# Side-chain requirements for a minibinder against a Caudoviricetes tail terminator

A leucine on the last strand of the target, a tail terminator from Caudoviricetes, lay at the centre of the site modelled for a 75-residue minibinder. All structures and binding effects described here were predicted by computation, and none was measured.

Target sequence: MTEILLPDPAAARYLKDHLKINMAAKYPDLTYGLRLDGDWTPDAAPALVVFDDSGPVDSAMGGRLIRTRPTLRVVVWSDSLTLSGKIAAYALGQTLSRRAEGFSQILPGTGLLDARDTNNGGIMVSYTVRTRLRVTLVTEP

Starting binder sequence: SYTFDVEGISVEDVDQALKNLKADPNYVISYSEKDGKTQITIKAKPGVSYDDFDAFIDRVLDALIEEFGLYYKIN

The two are predicted to dock like this:
Amino acid sequence: MTEILLPDPAAARYLKDHLKINMAAKYPDLTYGLRLDGDWTPDAAPALVVFDDSGPVDSAMGGRLIRTRPTLRVVVWSDSLTLSGKIAAYALGQTLSRRAEGFSQILPGTGLLDARDTNNGGIMVSYTVRTRLRVTLVTEP
Amino acid sequence: SYTFDVEGISVEDVDQALKNLKADPNYVISYSEKDGKTQITIKAKPGVSYDDFDAFIDRVLDALIEEFGLYYKIN
């Protein structure tokens, strides 16, 4: 009987924590989360949010693992394209140039894309990366 | 590059299990010990596609799991 090993669901949190640690000195007012606060407005501090957009699912390791390769989307909200763009560009650099805890591989996805947020106001700038989580293989479950 | 850990299996035993995969000239597999674990790092040489690297990583993981009956550690 083949046991099914499940992927770790915490990918977005790992990247969010990495960005919080590595960007705080340059952007001390930036907030970090896994969702935008419901009361955020463009007058508030800039917000950085990491979404797990899911990714390919396949069976690996002789059918013992359901593997995912999550695409993570980082979105920065602020009151201006320039500020959102600068923060997102810096975040992309921190994502690709420094090894985030929890990941074995981070590959580029999209470049920077901007959009107006018609629901909350403000300007979003986002990017994606394709990821694989760090794994530990053990002799007993 | 791609890095992962194995608990409970020595560097020597991991290396022996991967001998056939190490023969592939497009990849370099290296090892270290960290915190009582064998750490494996796989690097692809320039020109290897992302899809080919992904497939090679899967072959390495499959080889270790088949040889030693390993599981992913669940958090």

This leucine, target Leu137, was surrounded by binder Phe4, Val6, Ile65, Leu70 and Tyr72. The binder's first and fourth strands made backbone hydrogen bonds to the target strand carrying it, while its second helix presented aspartates to target Arg67, Arg69 and Arg132. Each variant was compared with the reference, meaning the best design at that point.

## The first strand and the loop before the fourth

Y2S removed the ring of binder Tyr2, which rested against target Ser104 and Arg132. Next to the reference, the variant was predicted to bind about equally well, and it was not retained. Serine hydrogen-bonded to the backbone of target Ser104 and touched Gln105, perhaps offsetting the loss of aromatic packing.

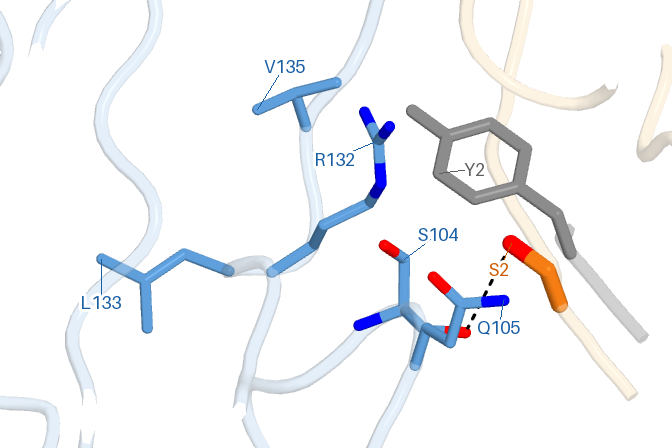
Y2S is shown with the old side chain in gray, the new one in orange, and target residues including Ser104, Gln105 and Arg132 in blue. Dashes in these pictures mark polar contacts in a single prediction; the text follows the consensus of the predictions, so the two can differ.

L70K placed a charge at binder Leu70, a loop residue touching target Leu137, Val138 and Thr139. With L70K introduced, the predicted affinity fell, and leucine was kept. The complex could not be modelled reliably, but lysine was plausibly a poor match for this largely nonpolar surface.

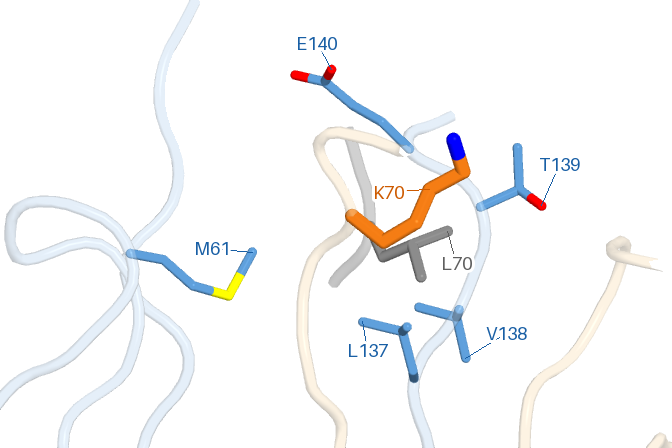
L70K is shown beside target Leu137, Val138 and Thr139.

L70Y offered the same target residues an aromatic ring in place of that leucine. The variant was expected to lose affinity and was set aside. No dependable binding geometry emerged. Together with L70K, this suggested a preference for a compact aliphatic side chain.

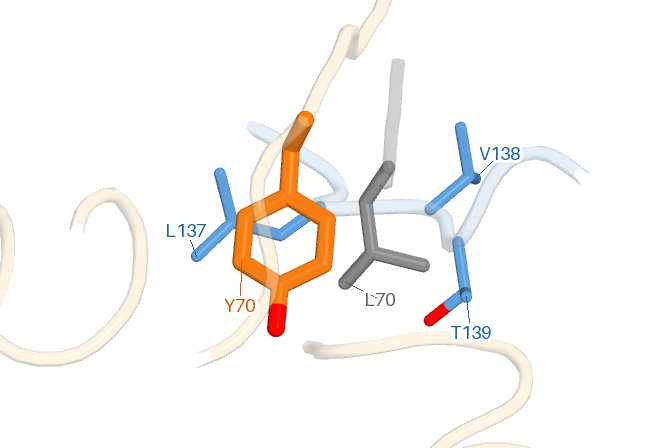
L70Y is shown with target Leu137, Val138 and Thr139.

## The fourth strand and the target's termini

Y71R replaced binder Tyr71, which contacted target Leu5, Thr139, Glu140 and Pro141 and shared a backbone hydrogen bond with Val138. Swapping in Y71R gave a stronger predicted binder, which became the reference. Arginine kept the backbone bond, lay against target Val138, Glu140 and Pro141, and formed a salt bridge with Glu3. A positive charge probably suited this acidic neighbourhood, although contacts also shifted elsewhere.

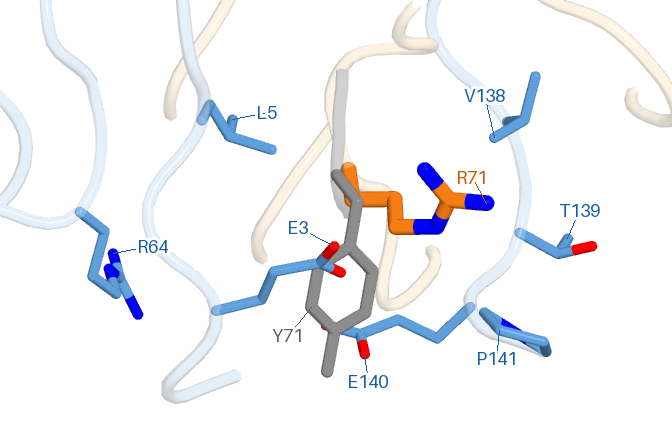
Y71R is shown among target Glu3, Val138, Glu140 and Pro141.

R71E reversed the charge of the new binder arginine, the partner of target Glu3. The prediction was a large reduction in binding, so arginine stayed. The binder could not be placed with confidence, but repulsion from target Glu3 and Glu140 was a reasonable explanation.

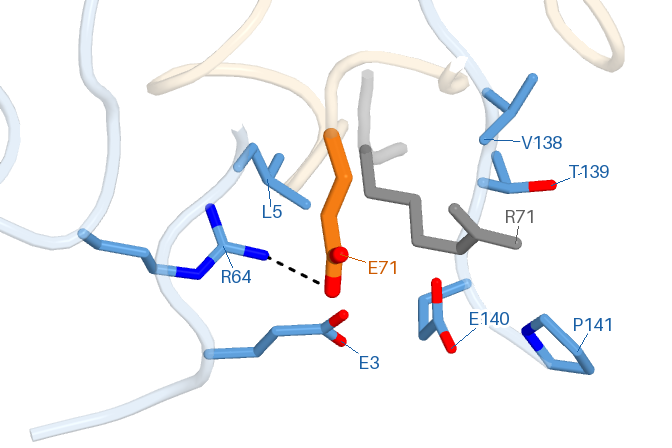
R71E is shown near target Glu3, Val138 and Glu140.

## Along the first strand

E7Y altered binder Glu7, which lay against target Thr136 and Val138 and paired through its backbone with Leu137. Under E7Y, the interface was predicted to become much weaker, and the mutation was dropped. No reliable structure was available to explain the loss, though a bulky ring may have disturbed the strand pairing.

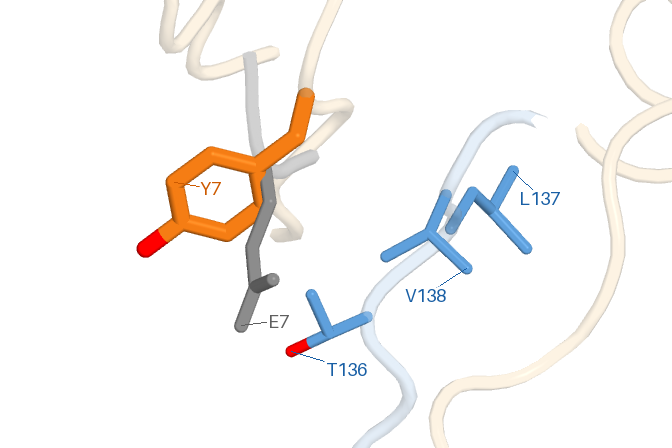
E7Y is shown alongside target Thr136, Leu137 and Val138.

Y2L substituted leucine for binder Tyr2, which in this reference touched target Ser104, Gln105 and Arg132. Compared with the reference, the variant was computed to bind far worse and was discarded. Its placement on the target was uncertain. Because serine had been tolerated earlier, this polar patch may have favored a side chain able to hydrogen-bond, whether large or small.

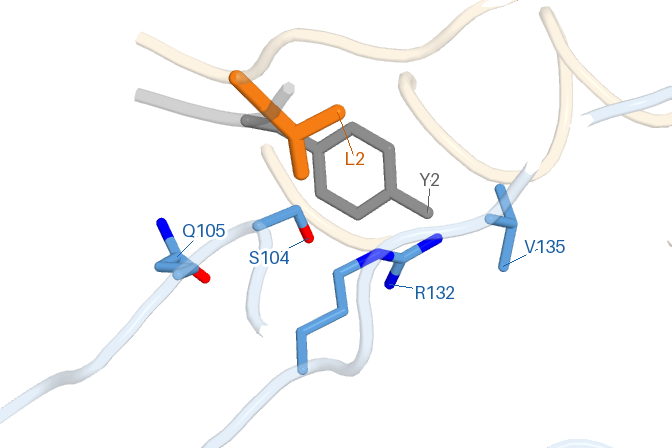
Y2L is shown with target Ser104, Gln105 and Arg132.

T3V exchanged a hydroxyl for a methyl group at binder Thr3, which hydrogen-bonded to target Arg99 and, through its backbone, to Ser104. With T3V in place, the predicted affinity rose, making T3V+Y71R the reference. Valine preserved the bonds to target Ser104 and leaned against Arg99. Its strong preference for a strand conformation, together with packing against the arginine, may have outweighed the lost hydrogen bond.

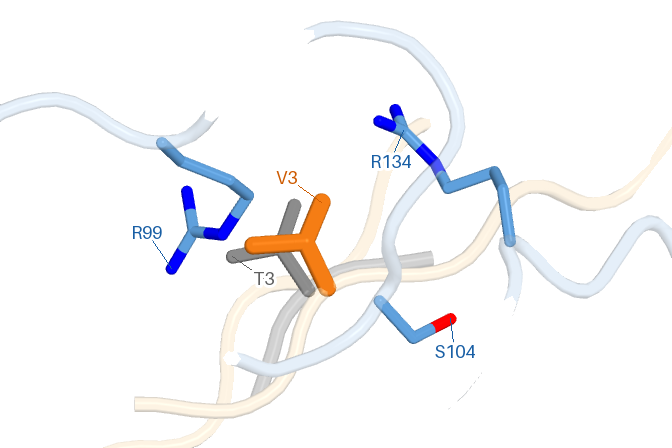
T3V is shown beside target Arg99, Ser104 and Arg134.

## The third and fourth strands

Y72M replaced binder Tyr72, which sat against target Leu65, Val135 and Leu137. The variant was predicted to gain affinity, and the mutation was carried into the reference. Methionine contacted target Leu65, Ile66 and Val135. Binder Leu61 and Leu64 also reached target Leu137, and binder Asp62 formed a salt bridge with target Arg64. The flexible, nonpolar side chain probably fitted this hydrophobic patch better and let the helix settle against the target.

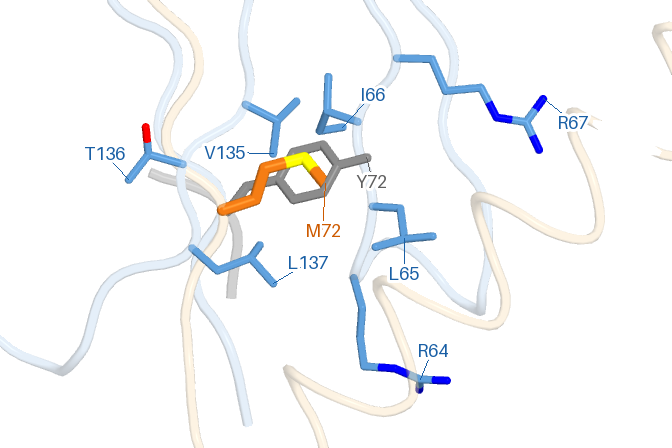
Y72M is shown among target Leu65, Ile66, Val135 and Leu137.

Q39E added a negative charge at binder Gln39, a third-strand residue that only grazed target Arg134. Swapping in Q39E left predicted binding about the same, and the reference stood. Glutamate formed a salt bridge with target Arg134, but binder Asn75 lost its packing against that arginine, so the changes may have cancelled.

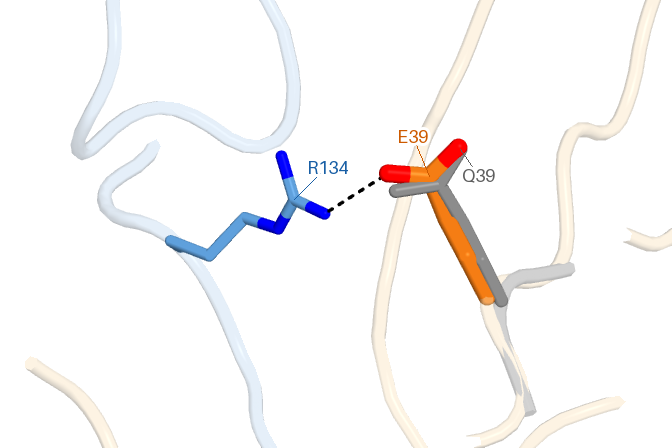
Q39E is shown with target Arg134.

K73Q shortened and neutralized binder Lys73, which touched target Leu5, Thr136 and Val138 and made a backbone hydrogen bond with Thr136. The computed verdict was sharply reduced binding, and lysine was retained. Glutamine kept the backbone bond but packed only against target Val138, and binder Ile74 lost its backbone bond to target Leu5. The long lysine chain may have helped hold the target's N-terminal strand against the binder.

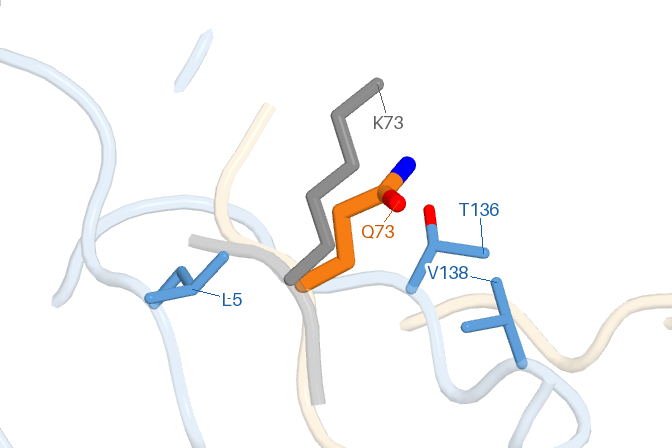
K73Q is shown next to target Leu5, Thr136 and Val138.

R71Y restored the starting residue at binder Arg71, which by then touched target Thr2 and Glu140 and kept its backbone bond to Val138, without the Glu3 salt bridge. Under R71Y, the modelled interface became far weaker, and the reversion was rejected. Tyrosine kept the backbone bond and contacted target Arg64, Thr139, Glu140 and Pro141. The advantage of arginine therefore seemed to reflect general charge complementarity more than one particular salt bridge.

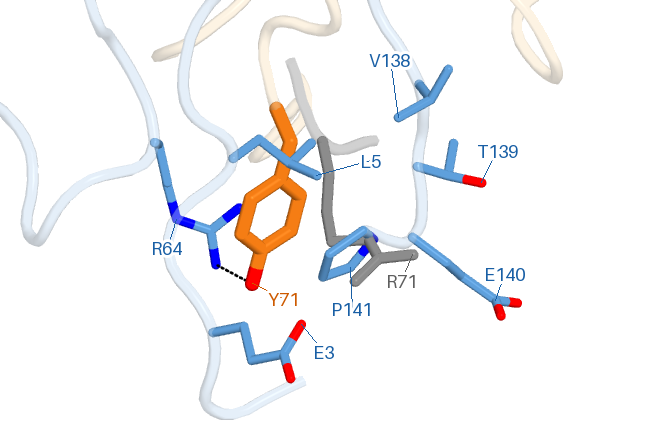
R71Y is shown among target Arg64, Thr139, Glu140 and Pro141.

## The first strand and second helix around target Leu137

V6W greatly enlarged binder Val6, whose side chain met target Leu137. Next to the reference, the variant was predicted to bind far worse and was not kept. No trustworthy arrangement of the complex was obtained, possibly because the indole ring could not fit into the cluster around that leucine.

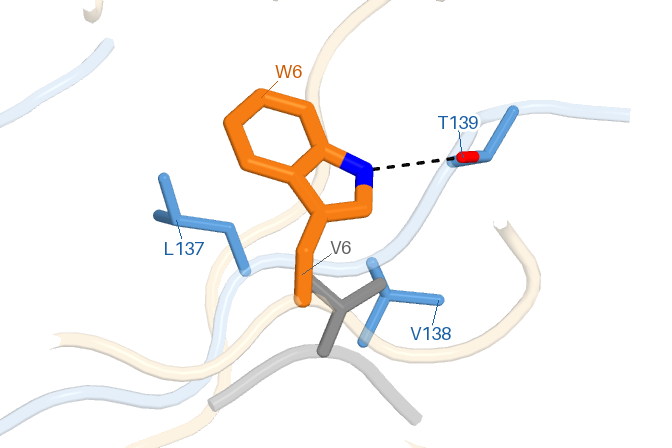
V6W is shown with target Leu137, Val138 and Thr139.

I65M put an unbranched side chain at binder Ile65, a helix residue also touching target Leu137. With I65M introduced, the computed affinity held roughly steady, and isoleucine remained. Methionine kept that contact and reached target Leu65, while binder Lys73 lost its packing against target Thr136. The position appeared to accept either hydrophobic shape.

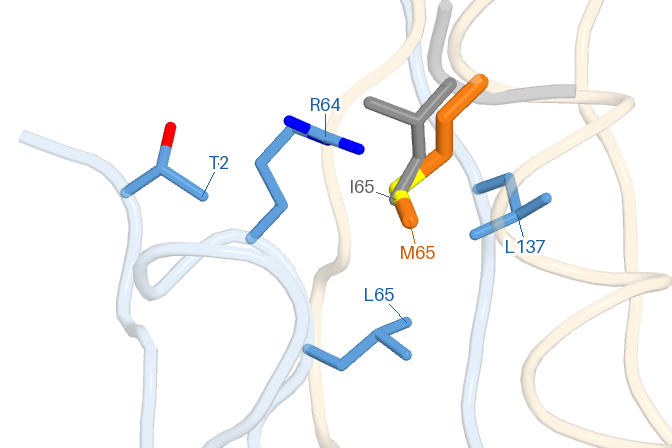
I65M is shown beside target Leu65 and Leu137.

F4V reduced the size of binder Phe4, which spanned target Val135 and Leu137. The variant was expected to suffer a large loss of affinity and was discarded. Valine reached only target Val135, and binder Leu61 also lost contact with target Leu137. The phenyl ring was probably needed to fill this part of the hydrophobic core.

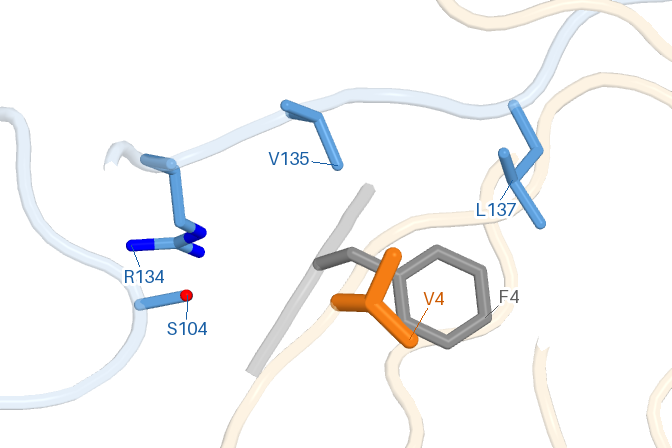
F4V is shown near target Val135 and Leu137.

V6L lengthened binder Val6 by one carbon at its contact with target Leu137. Swapping in V6L produced a much weaker predicted binder, so valine was kept. Leucine still touched target Leu137, but binder Phe4 parted from target Val135 and binder Leu61 from target Leu137. As with tryptophan, the extra volume probably disrupted closely fitted neighbours.

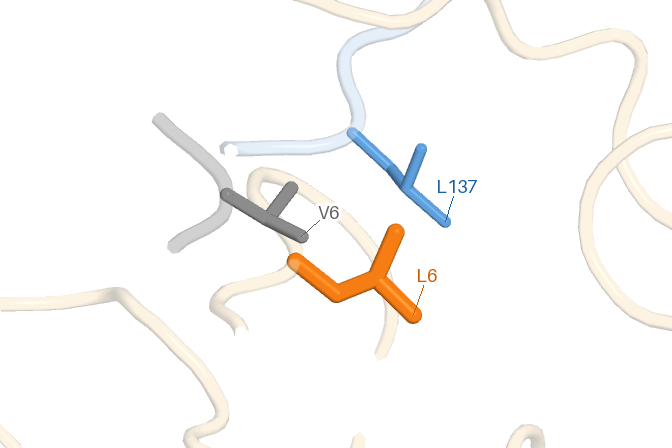
V6L is shown with target Leu137.

E7K reversed the charge of binder Glu7 where it lay against target Thr136 and Val138. The prediction was greatly reduced binding, and glutamate stayed. Lysine retained the backbone bond to target Leu137 and the contact with Val138, but neither it nor binder Lys73 packed against target Thr136. Glutamate had made no salt bridge to the target, so the contacts did not fully explain its advantage over both lysine and tyrosine.

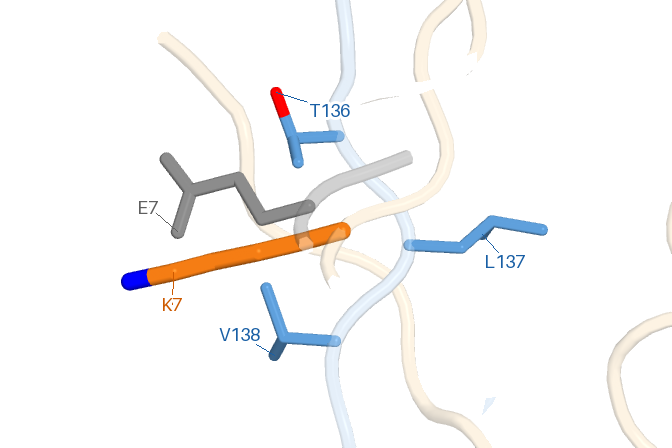
E7K is shown alongside target Thr136, Leu137 and Val138.

E66D shortened binder Glu66, a helix residue that formed a salt bridge with target Arg64. Under E66D, the predicted interface became neither appreciably stronger nor weaker, and the reference was unchanged. Aspartate maintained the salt bridge, suggesting that either acidic side chain could reach the arginine.

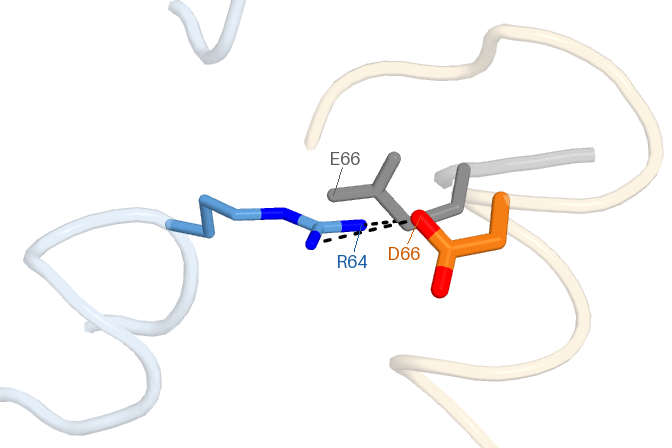
E66D is shown with target Arg64.

## The interface as a whole

The best design overall was T3V+Y71R+Y72M, which was predicted to bind far better than the starting design and had a confidently modelled interface.

Final binder sequence: SYVFDVEGISVEDVDQALKNLKADPNYVISYSEKDGKTQITIKAKPGVSYDDFDAFIDRVLDALIEEFGLRMKIN

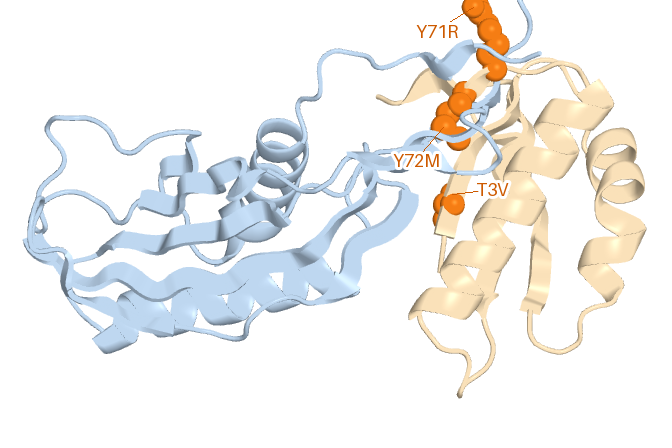
The final complex is shown with the target in pale blue, the binder in pale orange, and the side chains changed by T3V+Y71R+Y72M as orange spheres.

The predictions favored a binder that paired its first and fourth strands with the target backbone from Arg134 to Val138 and enclosed target Leu137 in closely fitted hydrophobic side chains. On the binder, this meant a large ring at Phe4, a small branched residue at Val6, leucine at position 70, and isoleucine or methionine at position 65. A flexible methionine at binder position 72 suited the adjoining patch of target Leu65, Ile66 and Val135.

Around that core, the preferred binder residues were valine at position 3, tyrosine or serine at 2, glutamate at 7, lysine at 73, and arginine at 71 near the glutamates of the target's termini. Acidic residues on the binder's helix met target Arg64, Arg67, Arg69 and Arg132, although an added salt bridge to target Arg134 brought no predicted gain. The predictions argued against enlarging binder Val6, shrinking Phe4, placing a charged or aromatic residue at position 70, or putting leucine at position 2. They also disfavored glutamate or tyrosine at binder position 71, lysine or tyrosine at 7, and glutamine at 73.